Tuning a minibinder against the MerR-type domain of HI_0293

The target is the MerR-type helix-turn-helix domain of HI_0293, a probable heavy metal-dependent transcriptional regulator from Haemophilus influenzae: MNISEAAKLVGLSTKQIRDYEKMGLIKPAVRSLSGYRNYGESDLERLHFIRHSRNVGFSLHQIAQLLAL

The starting design is an 81-residue minibinder: MAEALRLIKLMGEKMLRGIEEEEDNAAENAKSIARPIAGGLFRGKEPLRNAFIEAFERVAELKELSDEDREELRRLIEAIR

The predicted pose of the binder on its target:
């Protein structure tokens, strides 16, 4: 699915998803044949984890420490 | 590894507190953290997955959870195992 669909599904903005990619919280998106970002199931799992860990009060730094392992 | 386990314990404490204090969406947040892990997040990292299981089992015992939320959380715990 594309970045707009991923954002709606996870409840994030497209800017947040791009920022998380730049920070290394998710891996660089695989590009479609047309050059657009393509998000798979493992990408969505990480995005859901990030969003809801933020909801319980975790910082992006703390989340990065969990996901780096 | 020790730092990650400490963070998971802290996350568990935050989930417990939110549910015990009946904060809005606390049960949904706990389930929403469990779902990606049940789907495969941290696969192959058994110490982390086991720490999450321990945290979610404590949450599942809280009286403040509805029977529906408790049942769903227990199903998710089994999927993480």

The target site is mostly helical, with a hydrophobic patch of F49, V56, F58, L66 and L67 bordered by polar E45, H52, N55, Q62 and Q65. From the binder's first helix, L7, L10, M11 and K14 gather around target F58. From its second, I33 and P36 meet target F49, as do loop residues L41 and F42 and third-helix F52. All structures and binding effects here are computed, and would need confirming by experiment.

1. Mutating the starting design with A4F, S32Y, P36N and F52M makes predicted binding far weaker. Beforehand, binder S32 rests on target H52, binder P36 and F52 both touch target F49, and binder A4 only grazes the site. The mutant cannot be placed reliably, so its contacts are unknown and no single mutation can be blamed. The starting design remains the current lead.

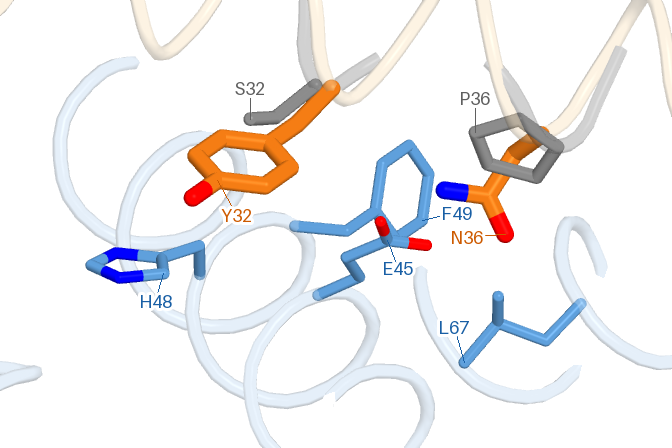
P36N and S32Y with target E45, H48, F49 and L67, the old binder overlaid on the new pose (old side chains gray, new ones orange, target residues blue). Only one of the repeated predictions is pictured each time, with dashes for its possible hydrogen bonds; the description keeps to bonds found in a majority of the models.

2. For I8T, N29V, K45V and L48M, the computed effect on binding is strongly unfavorable. In the current lead, I8 touches target L66, N29 hydrogen-bonds to target N55, and K45 bonds to the backbone of target L69, which binder L48 just brushes. Valine side chains cannot form hydrogen bonds, and threonine offers less hydrophobic surface than isoleucine. Either could matter, but the mutant's pose is too uncertain to tell.

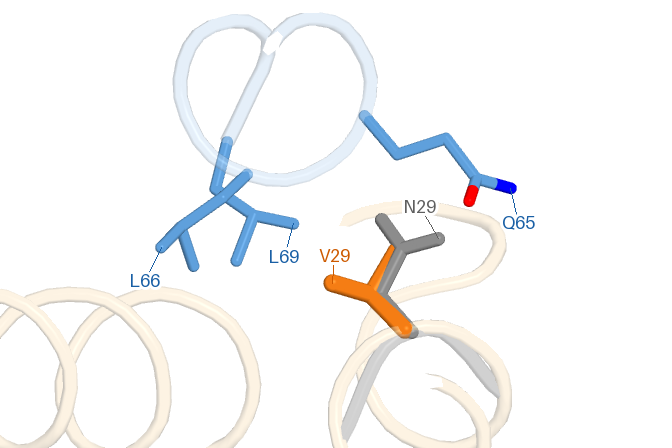
N29V with target Q65, L66 and L69, the old binder overlaid on the new pose.

3. With S32T in place, the binder is expected to bind much worse. Threonine still meets target H52 from the second helix, but binder L7, P36 and L41 lose target L66, H48 and L67, respectively. New contacts from binder E3 to target Q65 and binder K14 to target G57 do not compensate. A β-branched side chain may fit this helical position poorly and disturb how the binder sits.

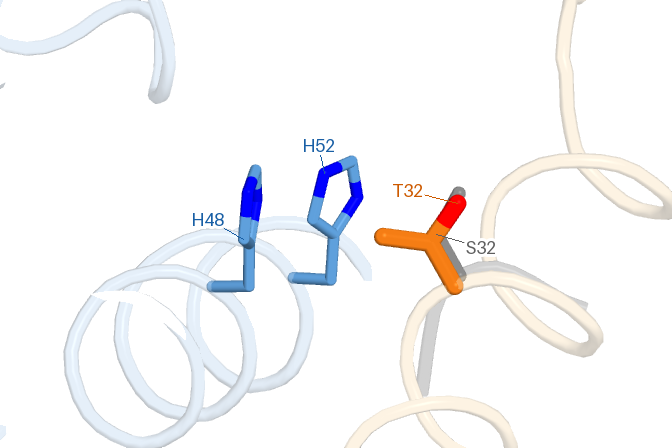
S32T beside target H48 and H52.

4. The mutation is S32A, and the modelled hold on the target is slightly tighter. Alanine lies against target H52 as serine does, so the hydroxyl appears dispensable, and the loss of binder P36's contact with target H48 is tolerated. Taken with threonine and tyrosine, this suggests a preference for a small residue that favors a helix. This mutant becomes the current lead.

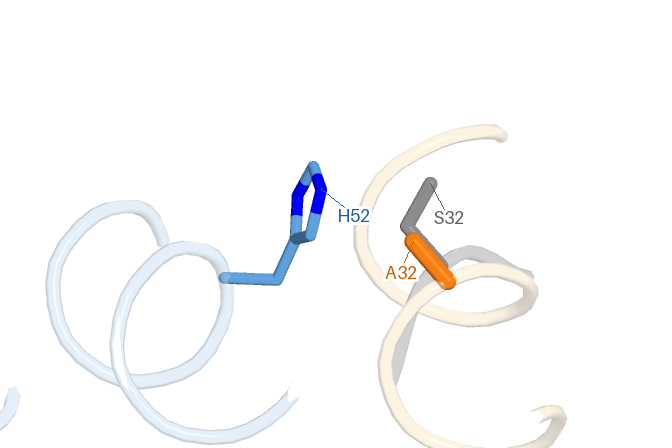
S32A beside target H52.

5. The binder bearing M11W and K14M is predicted to stick far less well than the current lead. In the first helix, position 11 keeps target F58 but loses target S53, while position 14 trades target F58 for G57. Binder L7 also leaves target F58 and L66, and binder N29 loses its hydrogen bond to target N55. The bulky indole may crowd this cluster, though the two mutations are not separated.

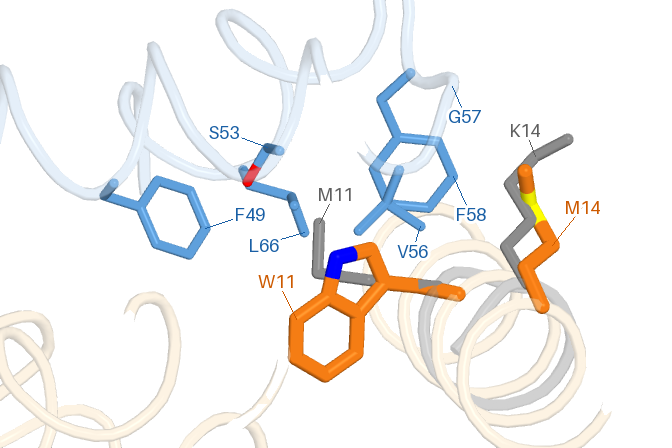
M11W and K14M among target F49, S53, V56, G57, F58 and L66.

6. M11H alone makes computed binding much weaker. Histidine keeps methionine's contacts with target S53 and F58 and even adds a hydrogen bond to that serine. Yet binder L7 again parts from target F58. Both rings tried at position 11 may fit less well than flexible methionine, and a new hydrogen bond need not repay the cost of burying a polar group.

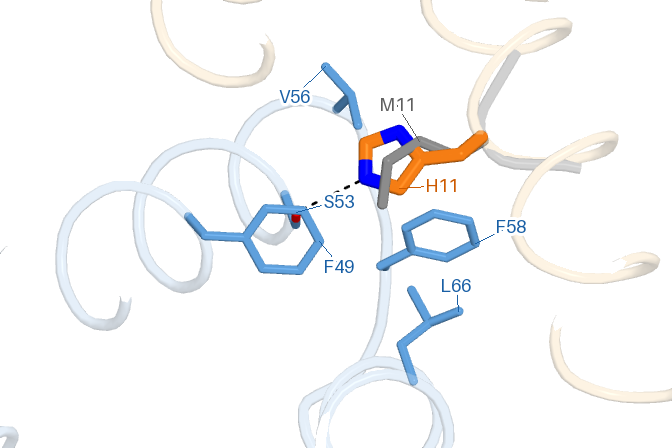
M11H among target F49, S53, V56, F58 and L66.

7. For I37Y with G40R, the predicted effect on binding is unfavorable. Both original residues, in the second helix and the following loop, are marginal to the interface. Tyrosine now leans on target F49 and hydrogen-bonds to the backbone of target L66, while arginine bonds to that of target L69. However, the binder shifts, taking its L7 and I8 off target L66 and its L7 off target F58. The added bonds seem to displace more useful packing.

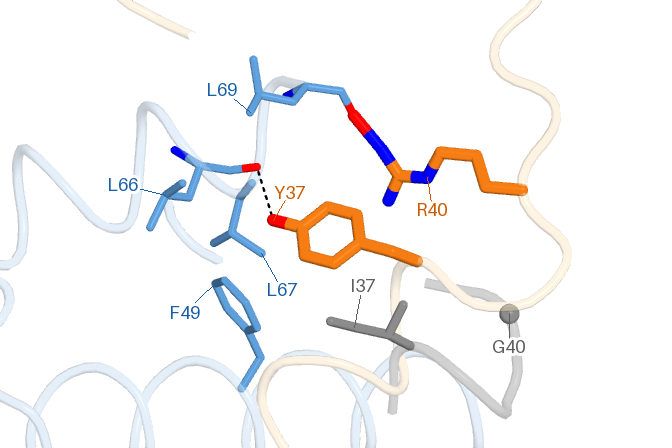
I37Y and G40R with target F49, L66, L67 and L69.

8. With A4M and F42M in place, the binder is expected to bind far worse. The ring of binder F42 spans target F49, L66 and L67, whereas methionine there reaches only target L69. Binder M4 gains target Q65 and L69, but binder L7 loses target L66 and binder F52 loses target F49. Removing a broad aromatic face from the hydrophobic patch is the likelier cause, although it is not tested alone.

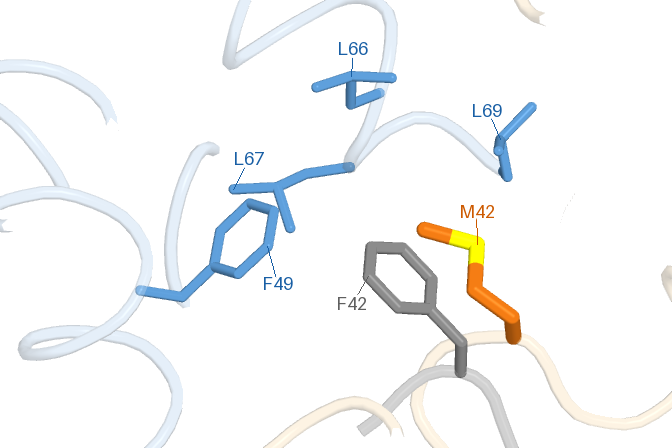
F42M with target F49, L66, L67 and L69.

9. The mutations are N29H and P36A, and the modelled hold is tighter. In the current lead, N29 hydrogen-bonds to target H52 and N55. Histidine keeps the first bond and lies against target H52, N55 and V56, while binder M15 also reaches that valine. Alanine preserves proline's contacts with target E45 and F49 and restores a backbone NH, which may steady the second helix. Both mutations are carried forward.

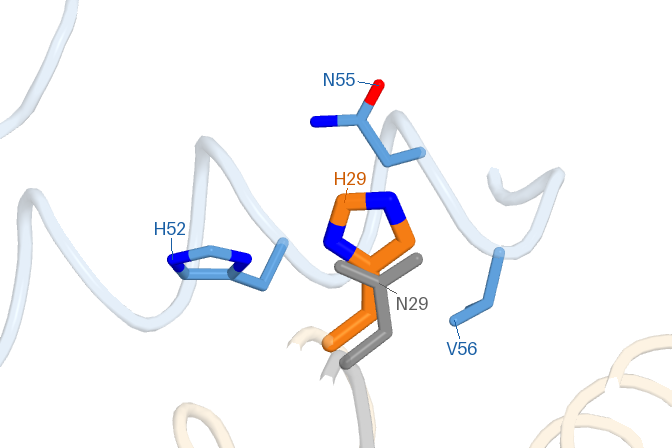
N29H with target H52, N55 and V56.

10. The binder bearing M1N, L10E, E20R and P47E is predicted to stick slightly better than the current lead. Only position 10 makes lasting contact with the target. Glutamate's methylene groups can take over leucine's contact with target F58, and its polar end suits the new hydrogen bond to target Q62. That may explain the small gain, but the other mutations could act indirectly. All four join the current lead.

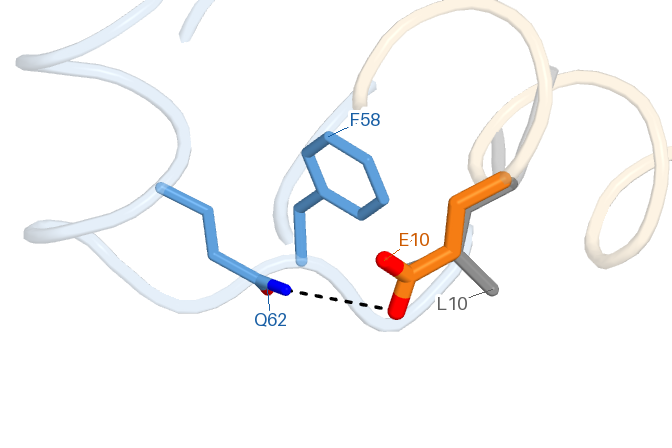
L10E with target F58 and Q62.

11. E71R makes essentially no difference to predicted binding. Neither side chain at this fourth-helix position engages the target consistently, which probably explains why a charge reversal is tolerated. Binder L41 loses target L67 at no evident cost. The mutation is not kept.

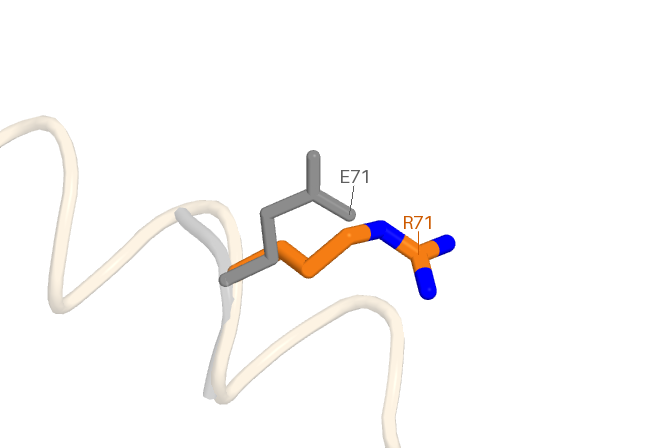
E71R, with no target residue near enough to show.

12. For A2R with H29D, the computed effect on binding is roughly neutral. Binder position 2 stays out of the interface. Aspartate hydrogen-bonds to target H52 and N55 but gives up histidine's packing against the former, and binder A36 loses target F49. The gains and losses may cancel, and the current lead stands.

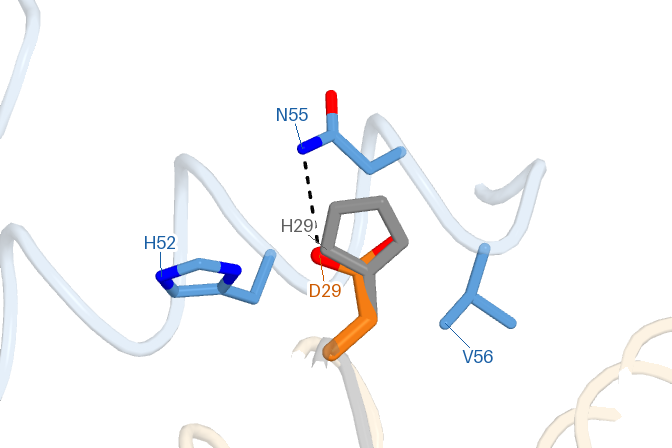
H29D with target H52, N55 and V56.

13. With E10Y and H29Q in place, the binder is expected to bind worse. Tyrosine retains target F58 but lacks the hydrogen bond to target Q62. Glutamine touches target N55 but loses target H52 altogether, unlike asparagine, histidine or aspartate in the preceding comparisons. Binder K14 also comes away from target G57 and F58. Any of these losses could contribute.

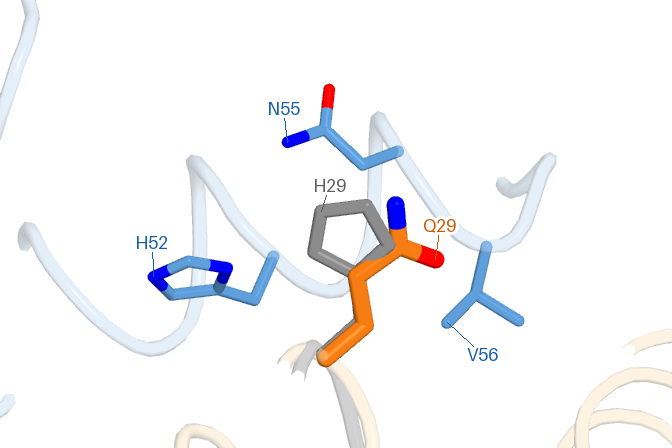
H29Q with target H52, N55 and V56.

14. The binder bearing the reversion H29N is predicted to stick about as well as the current lead. Asparagine hydrogen-bonds to target H52 and N55, apparently matching histidine's mix of bonding and packing. This hints that P36A supplies much of the gain in mutant 9, though the background now differs. Binder E10 loses its bond to target Q62, so that bond seems inessential. The reversion is not kept.

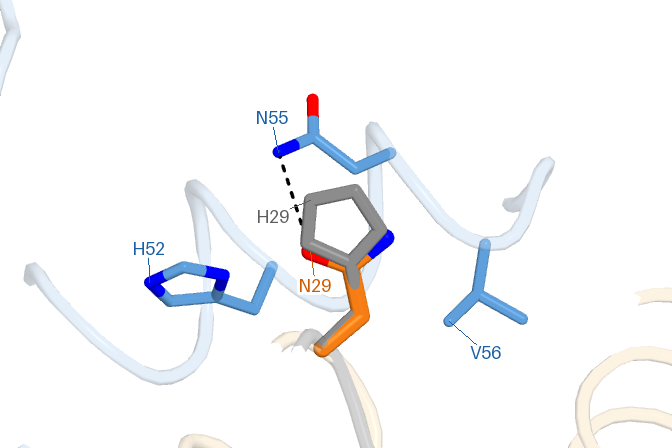
H29N with target H52, N55 and V56.

The best design overall is mutant 10, which carries M1N, L10E, E20R, N29H, S32A, P36A and P47E and is predicted to bind far better than the start, with a confidently modelled interface: NAEALRLIKEMGEKMLRGIREEEDNAAEHAKAIARAIAGGLFRGKEELRNAFIEAFERVAELKELSDEDREELRRLIEAIR

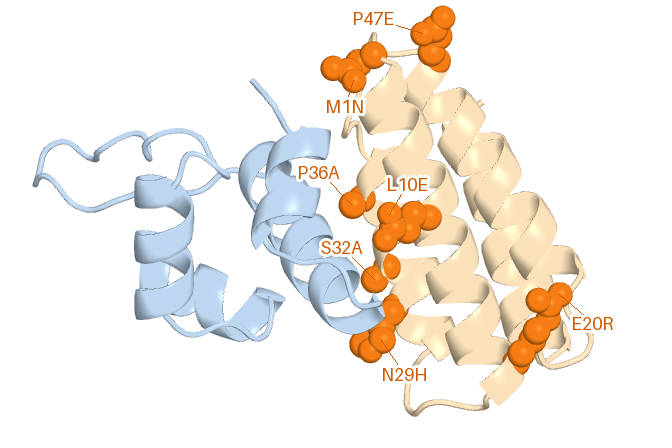
The final complex, with the target pale blue, the binder pale orange and side chains that differ from the start as orange spheres.

The predictions favor a binder that keeps the target's hydrophobic patch covered. Binder L7, I8, M11 and the long chain of K14 together cover target F58 and L66, with flexible methionine preferred at 11. Binder I33, L41, F42 and F52 surround target F49, and the aromatic ring at 42 appears worth preserving. Along the second helix, the favored designs place small alanines at 32 and 36, facing target H52, E45 and F49.

At the polar rim, the predictions accept histidine, asparagine or aspartate at binder position 29, each able to hydrogen-bond to target H52, and glutamate at 10 beside target Q62. They disfavor β-branching at 32 and rings at 11, and they caution against adding contacts at the expense of existing packing: every mutant seen to pull binder L7 off target F58 or L66 is predicted to bind more weakly.